The binder covers a patch of strands and loops on the YdhG-like domain-containing protein from Microbacterium, where aromatic and methionine side chains lie alongside positively charged ones. All structures and outcomes here are a model's predictions, plausible but untested by experiment.

Target: MGTIDDYLTDLDAADRAVIDRVYAIATEEVPDAEQGKGYGMPALVLAGKPLLSVMRAKKHIGVYPFSPEAVAAVAGLLDGHPDISVDKGTIRFQPEHPLPEDAVRALVRARVAQIDAA

Starting minibinder, 65 residues: MNKKELRLRFSIFLDLTGMKPSDKETKKRVKEFLKLVKKIDPSEEDVLKAFRKVFPKEFRELFGQ

The predicted pose of the binder on its target:
């Protein structure tokens, strides 16, 4: 059982569904990613580096690609979404208004490119 | 852990816990946290121990401890 699988087991069904969706899209985009930890949190890991963590925060679902640069790269795709906000290294959304699939793919691609360049 | 990684990790903790950087109590605890991790190259374990000590309620909520 992986770190993300263990985390998902403890979530409310609504949170589990929207978080699982983001991880499913990311895994489709990066099939070589494995479950592990980034900064002590359950995360997808690629080439020994943290790729993506998605977790229930107190007031939102948090999306953490471990890269403020990756967040900045996709911020324009999120403009005009009233319940989605962006900060350095963080994307926030609500279960009722999940991230667009294209934004998730672009985010993961940006982080993969950063990991590959390292 | 270099300073860039430490800042990013800390910002994620604040986001997950709903603590605001502008809040006076949060600022006080941030200063305490930084004093504990002022080693030349703090390890993951050093950072987690400091977080548990300074933010014990929030640590328990995130990590079940």
């Amino acid at each position: 059982m992986g770190t993300i699988d263990d985390y998902l087991t403890d979530l409310d069904a609504a949170d589990r569904a929207v978080i699982d969706r983001v991880y499913a899209i990311a895994t489709e985009e990066v099939p070589d990613a494995e479950q592990g930890k980034g900064y002590g949190m359950p995360a997808l890991v690629l080439a020994g580096k943290p790729l993506l963590s998605v977790m229930r925060a107190k007031k939102h679902i948090g999306v953490y690609p471990f890269s403020p640069e990756a967040v900045a790269a996709v911020a324009g795709l999120l403009d005009g979404h009233p319940d989605i906000s962006v900060d350095k290294g963080t994307i926030r959304f609500q279960p009722e208004h999940p991230l667009p699939e294209d934004a998730v793919r672009a985010l993961v691609r940006a982080r993969v490119a950063q990991i590959d360049a390292a | 852990m270099n300073k860039k990684e430490l800042r990013l990790r800390f910002s994620i903790f604040l986001d997950l816990t709903g603590m605001k950087p502008s809040d006076k109590e949060t600022k006080k605890r941030v200063k305490e946290f930084l004093k504990l991790v002022k080693k030349i190259d703090p390890s993951e374990e050093d950072v987690l121990k400091a977080f548990r000590k300074v933010f014990p309620k929030e640590f328990r909520e995130l990590f079940g401890q």

The binder's first helix lays L8, R9, I12 and L16 across a target surface that includes Y39, M41, Y64 and F66. Its D15 hydrogen-bonds to target H60 and Y64 and forms a salt bridge with target R92. Each step modifies the best design so far, called the reference.

## Step 1

Is the I12→D + D15→L + E61→Q variant predicted to outperform the reference at binding? No, it underperforms badly, and the model cannot place it reliably. Binder position 12 offers a charge where isoleucine touched target Y39, M41 and Y64, while leucine at 15 cannot make aspartate's polar bonds. Either mismatch could be responsible; binder E61 has no stable contact to lose.

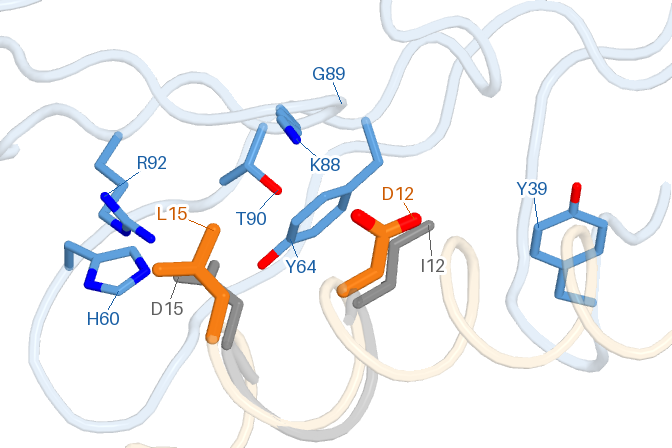
D15→L and I12→D laid onto the reference pose, with old side chains gray, new ones orange, and target residues, including Y39, Y64 and R92, blue. The close-ups each come from a single predicted structure, whose polar contacts are dashed; the text follows the consensus of the predictions, so the two can differ.

## Step 2

Does E61→S cost us anything in predicted binding? No cost; binding holds. Neither side chain at this fourth-helix position steadily engages the target, and the starting design remains the reference.

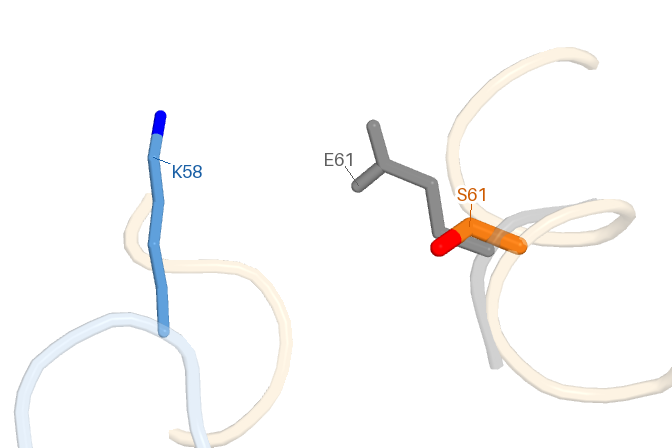
E61→S with target K58.

## Step 3

Would F63→R be considered an affinity-maturing change? Yes, it matures predicted affinity and is carried forward. The fourth-helix phenylalanine rested on target G40, whereas arginine only grazes target Y7, D10 and M55. The benefit may be indirect: binder M1 and E5 now reach target Y39 and binder R9 reaches target M41, although binder I12 leaves Y39.

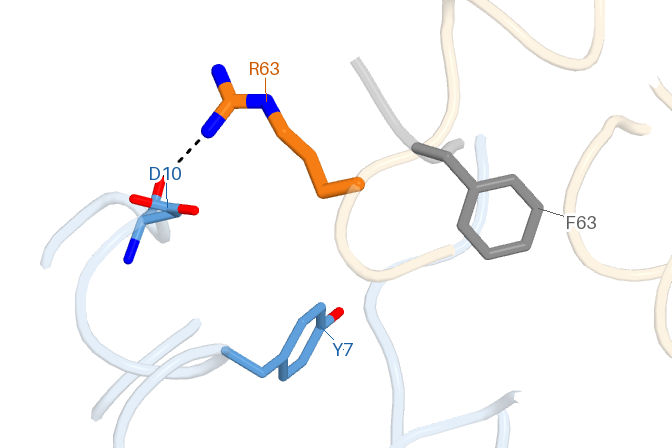
F63→R with target Y7 and D10, the old binder laid onto the new pose.

## Step 4

Is the L8→F + R9→M + I12→Y variant predicted to bind worse than the reference? Yes, worse. Binder F8 trades target F66 for Y39, S67 and G89, while binder Y12 adds hydrogen bonds to the target backbone at F66 and G89. Binder M9 loses arginine's bond to the Y39 backbone. The two new rings, one helical turn apart, may compete for room.

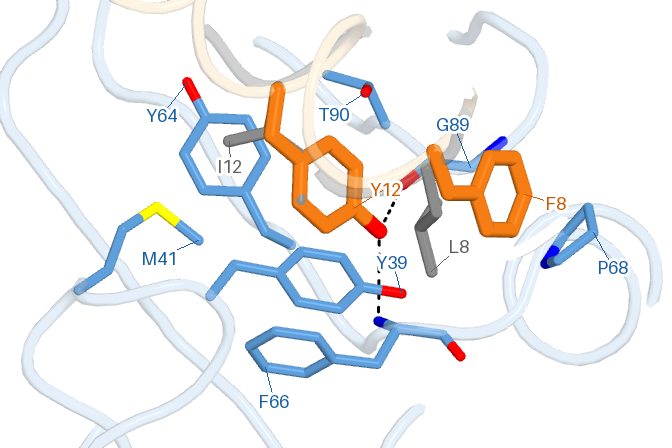
I12→Y and L8→F with target Y39, F66, P68 and G89.

## Step 5

Compare L8→N + D15→Y + E44→W with the reference: which is expected to bind more tightly? The reference, by far; the variant finds no dependable placement. It removes the leucine lying on target F66 and P68, the aspartate paired with target R92, and the third-helix glutamate bonded to the target backbone at Y39 and G40. Their separate costs are unknown.

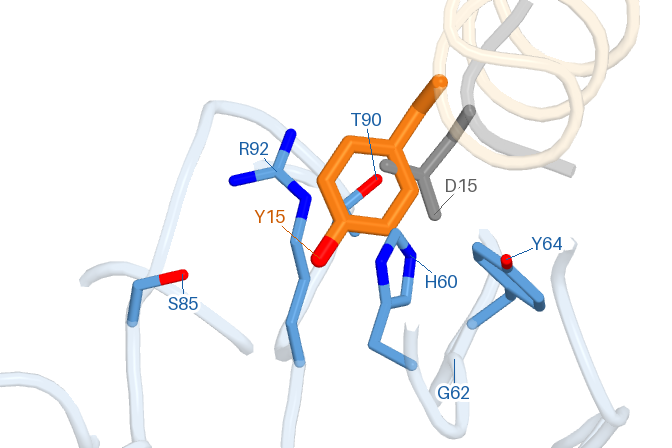
D15→Y laid onto the reference pose, with target H60, Y64 and R92.

## Step 6

Does I12→Y alone outperform the reference in modelled binding? No, it underperforms. Tyrosine keeps isoleucine's partners, adds target Y39 and G89, and bonds to the target backbone at F66 and G89. However, binder M1, E5 and R9 lose the contacts gained in step 3, suggesting that this reference must shift to accommodate the ring.

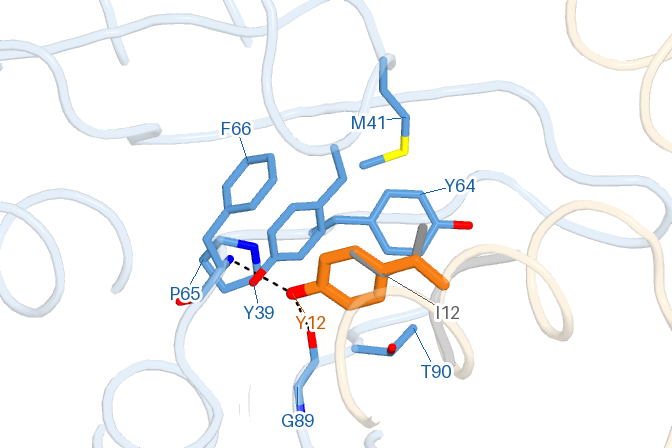
I12→Y with target Y39, M41, F66 and G89.

## Step 7

Does L8→I + R9→E + D15→Y cost us any predicted binding? Yes, a great deal is lost, and no trustworthy bound arrangement emerges. The replacements reshape the side chain facing target F66, reverse a charge beside target Y39, and remove target R92's acidic partner. Steps 1, 5 and 7 all replace binder D15 and all lose their placement, which implicates it without isolating it.

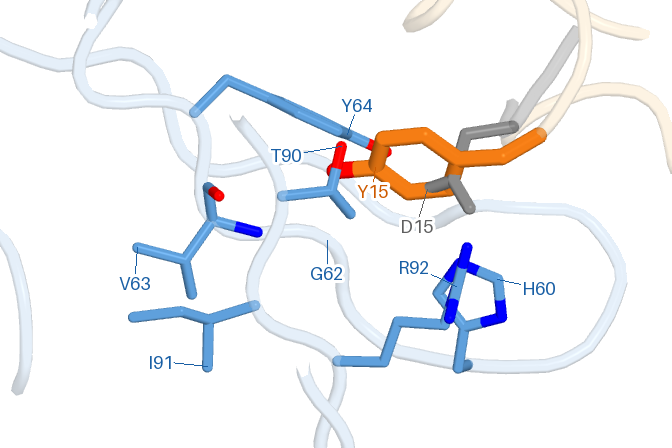
D15→Y laid onto the reference pose, with target H60, Y64, T90 and R92.

## Step 8

Would R9→M + L16→V + R63→F count as affinity maturation? Yes, predicted affinity rises, and all three enter the reference. Binder M9 keeps target Y39 without the hydrogen bond, and the shorter V16 keeps only target Y64. The restored binder F63 covers target G40 and M41, while binder L8, I12 and F13 gain contact with Y39. This nonpolar packing plausibly outweighs the losses, though no single replacement can be credited.

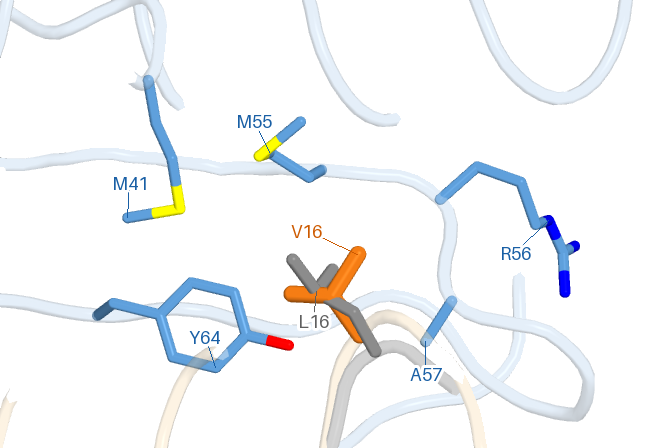
L16→V with target M55, A57 and Y64.

## Step 9

Is F13→L + E44→Q + L62→G worse than the reference in computed binding? Yes, worse. Binder L13 only brushes target Y39, and G62 gives up leucine's packing against target M41 and M55. Binder Q44 still bonds to backbone, at target Y39 instead of G40. Reduced nonpolar coverage may explain the decline, along with the loss of a salt bridge that the reference now makes between binder E61 and target K58.

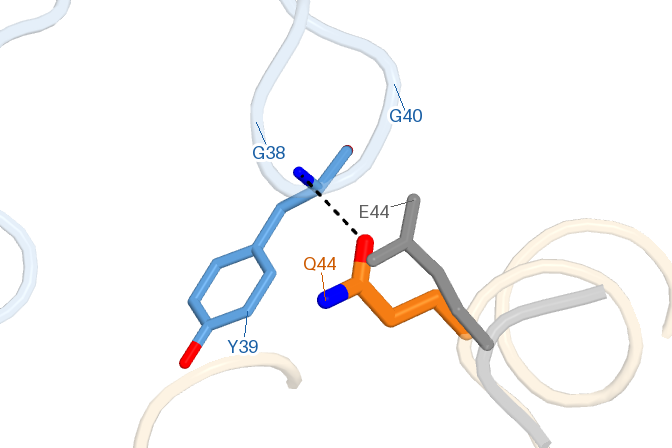
E44→Q with target G38, Y39 and G40.

## Step 10

Which is predicted to bind more tightly, E5→R + E61→L + L62→K or the reference? The reference is. Binder position 5 skims target Y39 either way. L61 cannot pair with target K58, and binder K62 exchanges packing against target M41 and M55 for a bond to the target's R56 backbone. The fourth helix seems better served by an acid facing the lysine and a hydrocarbon facing the methionines.

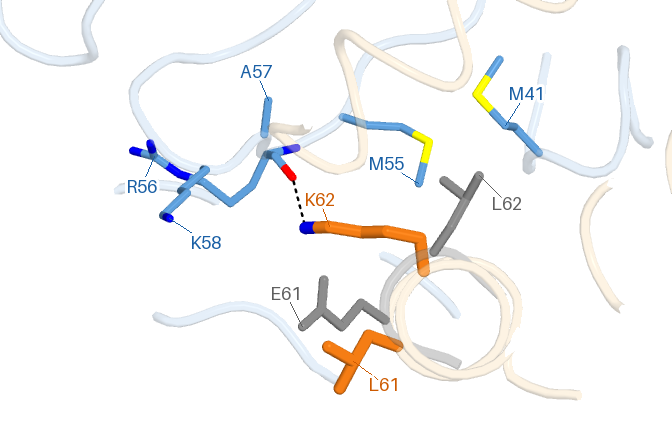
L62→K and E61→L with target M41, M55, R56 and K58.

## Step 11

Does I12→Y + D41→G + K49→A outperform the reference in predicted binding? Yes, it outperforms and becomes the reference. Binder Y12 retains target Y39, M41 and Y64 and adds packing and backbone hydrogen bonds at target F66 and G89. Elsewhere, binder M1, F13 and D15 gain packing against target Y39, M41 and H60, respectively.

The same tyrosine bonds accompanied a loss in step 6, so context evidently matters. Step 8's replacements may help the ring fit, or those at binder loop position 41 and third-helix position 49 may act indirectly, since neither position has a stable target contact.

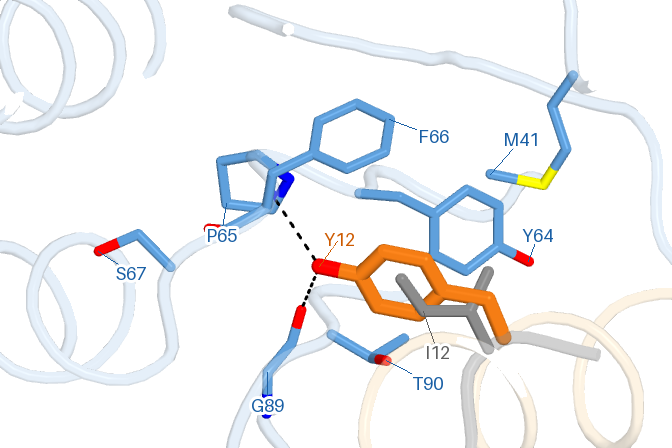
I12→Y with target M41, Y64, F66 and G89.

## Step 12

Does L8→F cost us anything in modelled binding? Yes, the loss is large. The ring keeps target Y39, F66 and P68 and adds S67 and G89, but binder M1, F13 and D15 lose the packing just gained. Extra bulk beside binder Y12 probably disturbs how the helix sits.

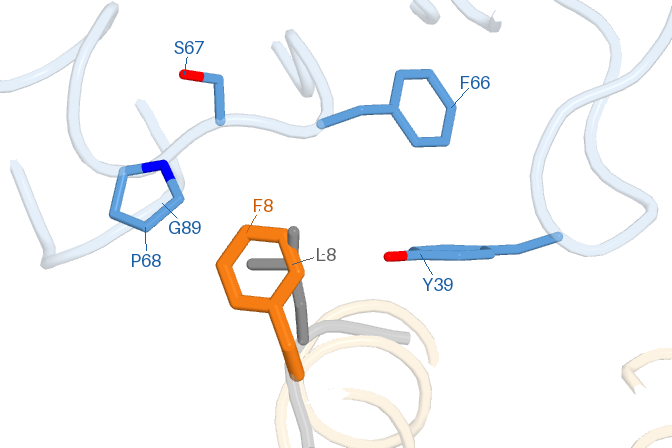
L8→F with target Y39, F66, S67, P68 and G89.

## Step 13

Would L6→V + L8→F + T17→V be expected to mature affinity? No, it erodes predicted affinity. Binder F8 again reaches target G89, and the same packing disappears. Binder position 6 has no stable target partner, and 17 only grazes target K58 before and after. A new backbone bond between binder V16 and K58 might soften the loss relative to step 12.

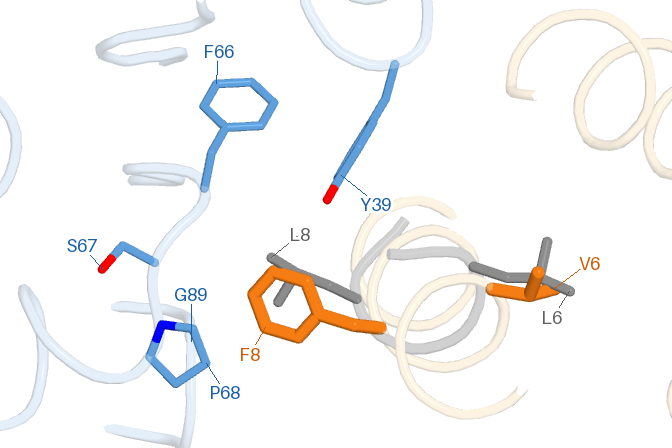
L8→F and L6→V with target Y39, F66, P68 and G89.

## Step 14

Is L8→F + F10→A + F33→V predicted to bind worse than the reference? Yes, far worse. Binder F8 adds target G89, while binder F13 lets go of target Y39 and M41. Binder positions 10 and 33 make no lasting target contact, so any harm from shrinking them may arise within the binder's own fold.

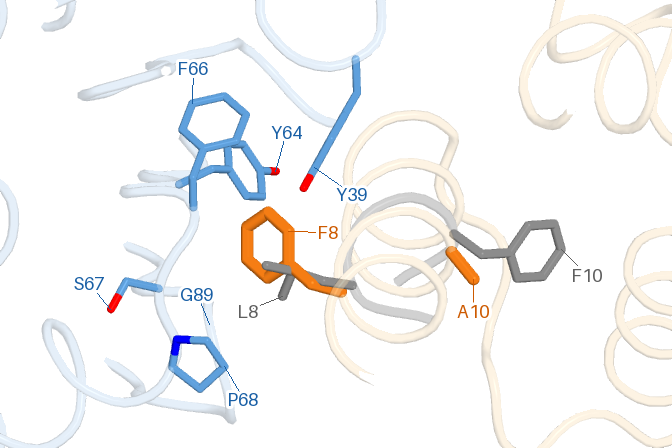
L8→F and F10→A with target Y39, F66, P68 and G89.

## Step 15

Compare V16→P with the reference: which binds more tightly in the model? The reference does. Proline keeps target Y64 and gains a backbone bond with target K58, but loses target M55, and binder F13 loses its packing too. Lacking an amide hydrogen, proline may distort the end of the first helix.

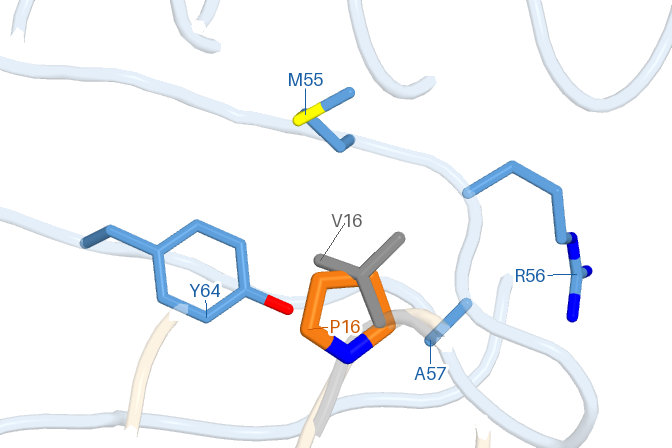
V16→P with target M55, A57 and Y64.

## Step 16

Is R7→L + L8→F + T17→V expected to outperform the reference at binding? No, it underperforms by a wide margin. Binder F8 reaches target G89, and binder M1, F13 and D15 again lose packing. The bond from binder V16 to target K58 returns, so it does not reliably cushion the loss. Binder position 7 has no stable target partner, and the contacts leave the steeper fall than in step 13 unexplained.

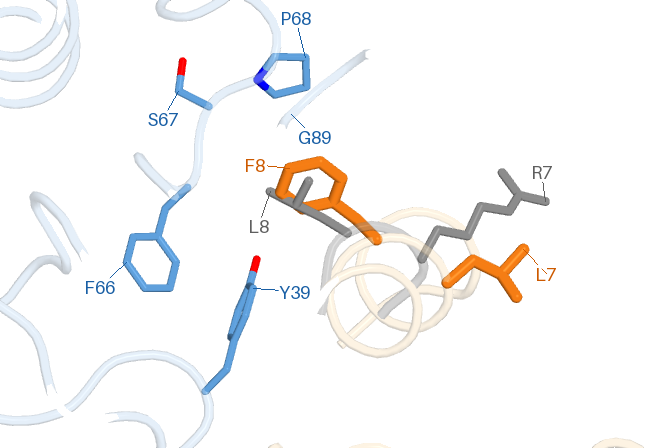
L8→F and R7→L with target Y39, F66, P68 and G89.

## What the target wants

The best design comes from step 11: MNKKELRLMFSYFLDVTGMKPSDKETKKRVKEFLKLVKKIGPSEEDVLAAFRKVFPKEFRELFGQ

It carries R9→M + I12→Y + L16→V + D41→G + K49→A and is predicted to bind far better than the start.

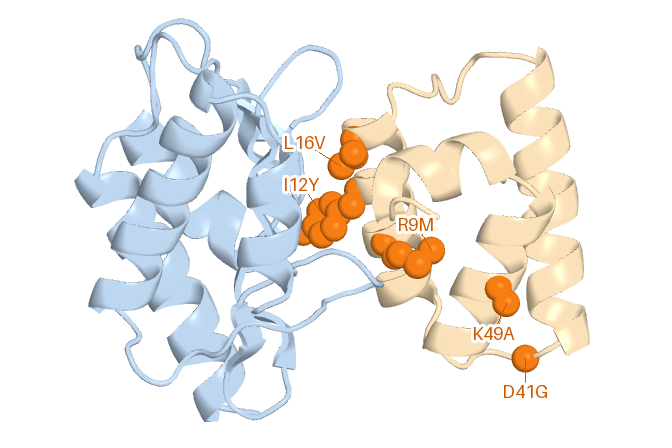
The final complex, with the target pale blue, the binder pale orange, and side chains that differ from the start as orange spheres.

The predictions favor an interface carried by the binder's first helix. Nonpolar L8, M9 and F13 gather around target Y39, and a compact V16 meets target M55 and Y64. Aspartate suits binder position 15, facing target H60, Y64 and R92. Tyrosine at 12 reaches the target backbone at F66 and G89, though it is favored only alongside the other retained replacements. Support comes from binder E44 and L48 at target Y39, binder F63 over target G40 and M41, and acidic binder E61 opposite target K58.

The predictions disfavor phenylalanine at binder position 8, at least beside Y12, and proline at 16. On the weaker evidence of combined replacements, they also discourage removing D15, putting a charge at 12 or 62, and shrinking F13 or L62. An added contact is best judged together with what the rest of the binder gives up to make it.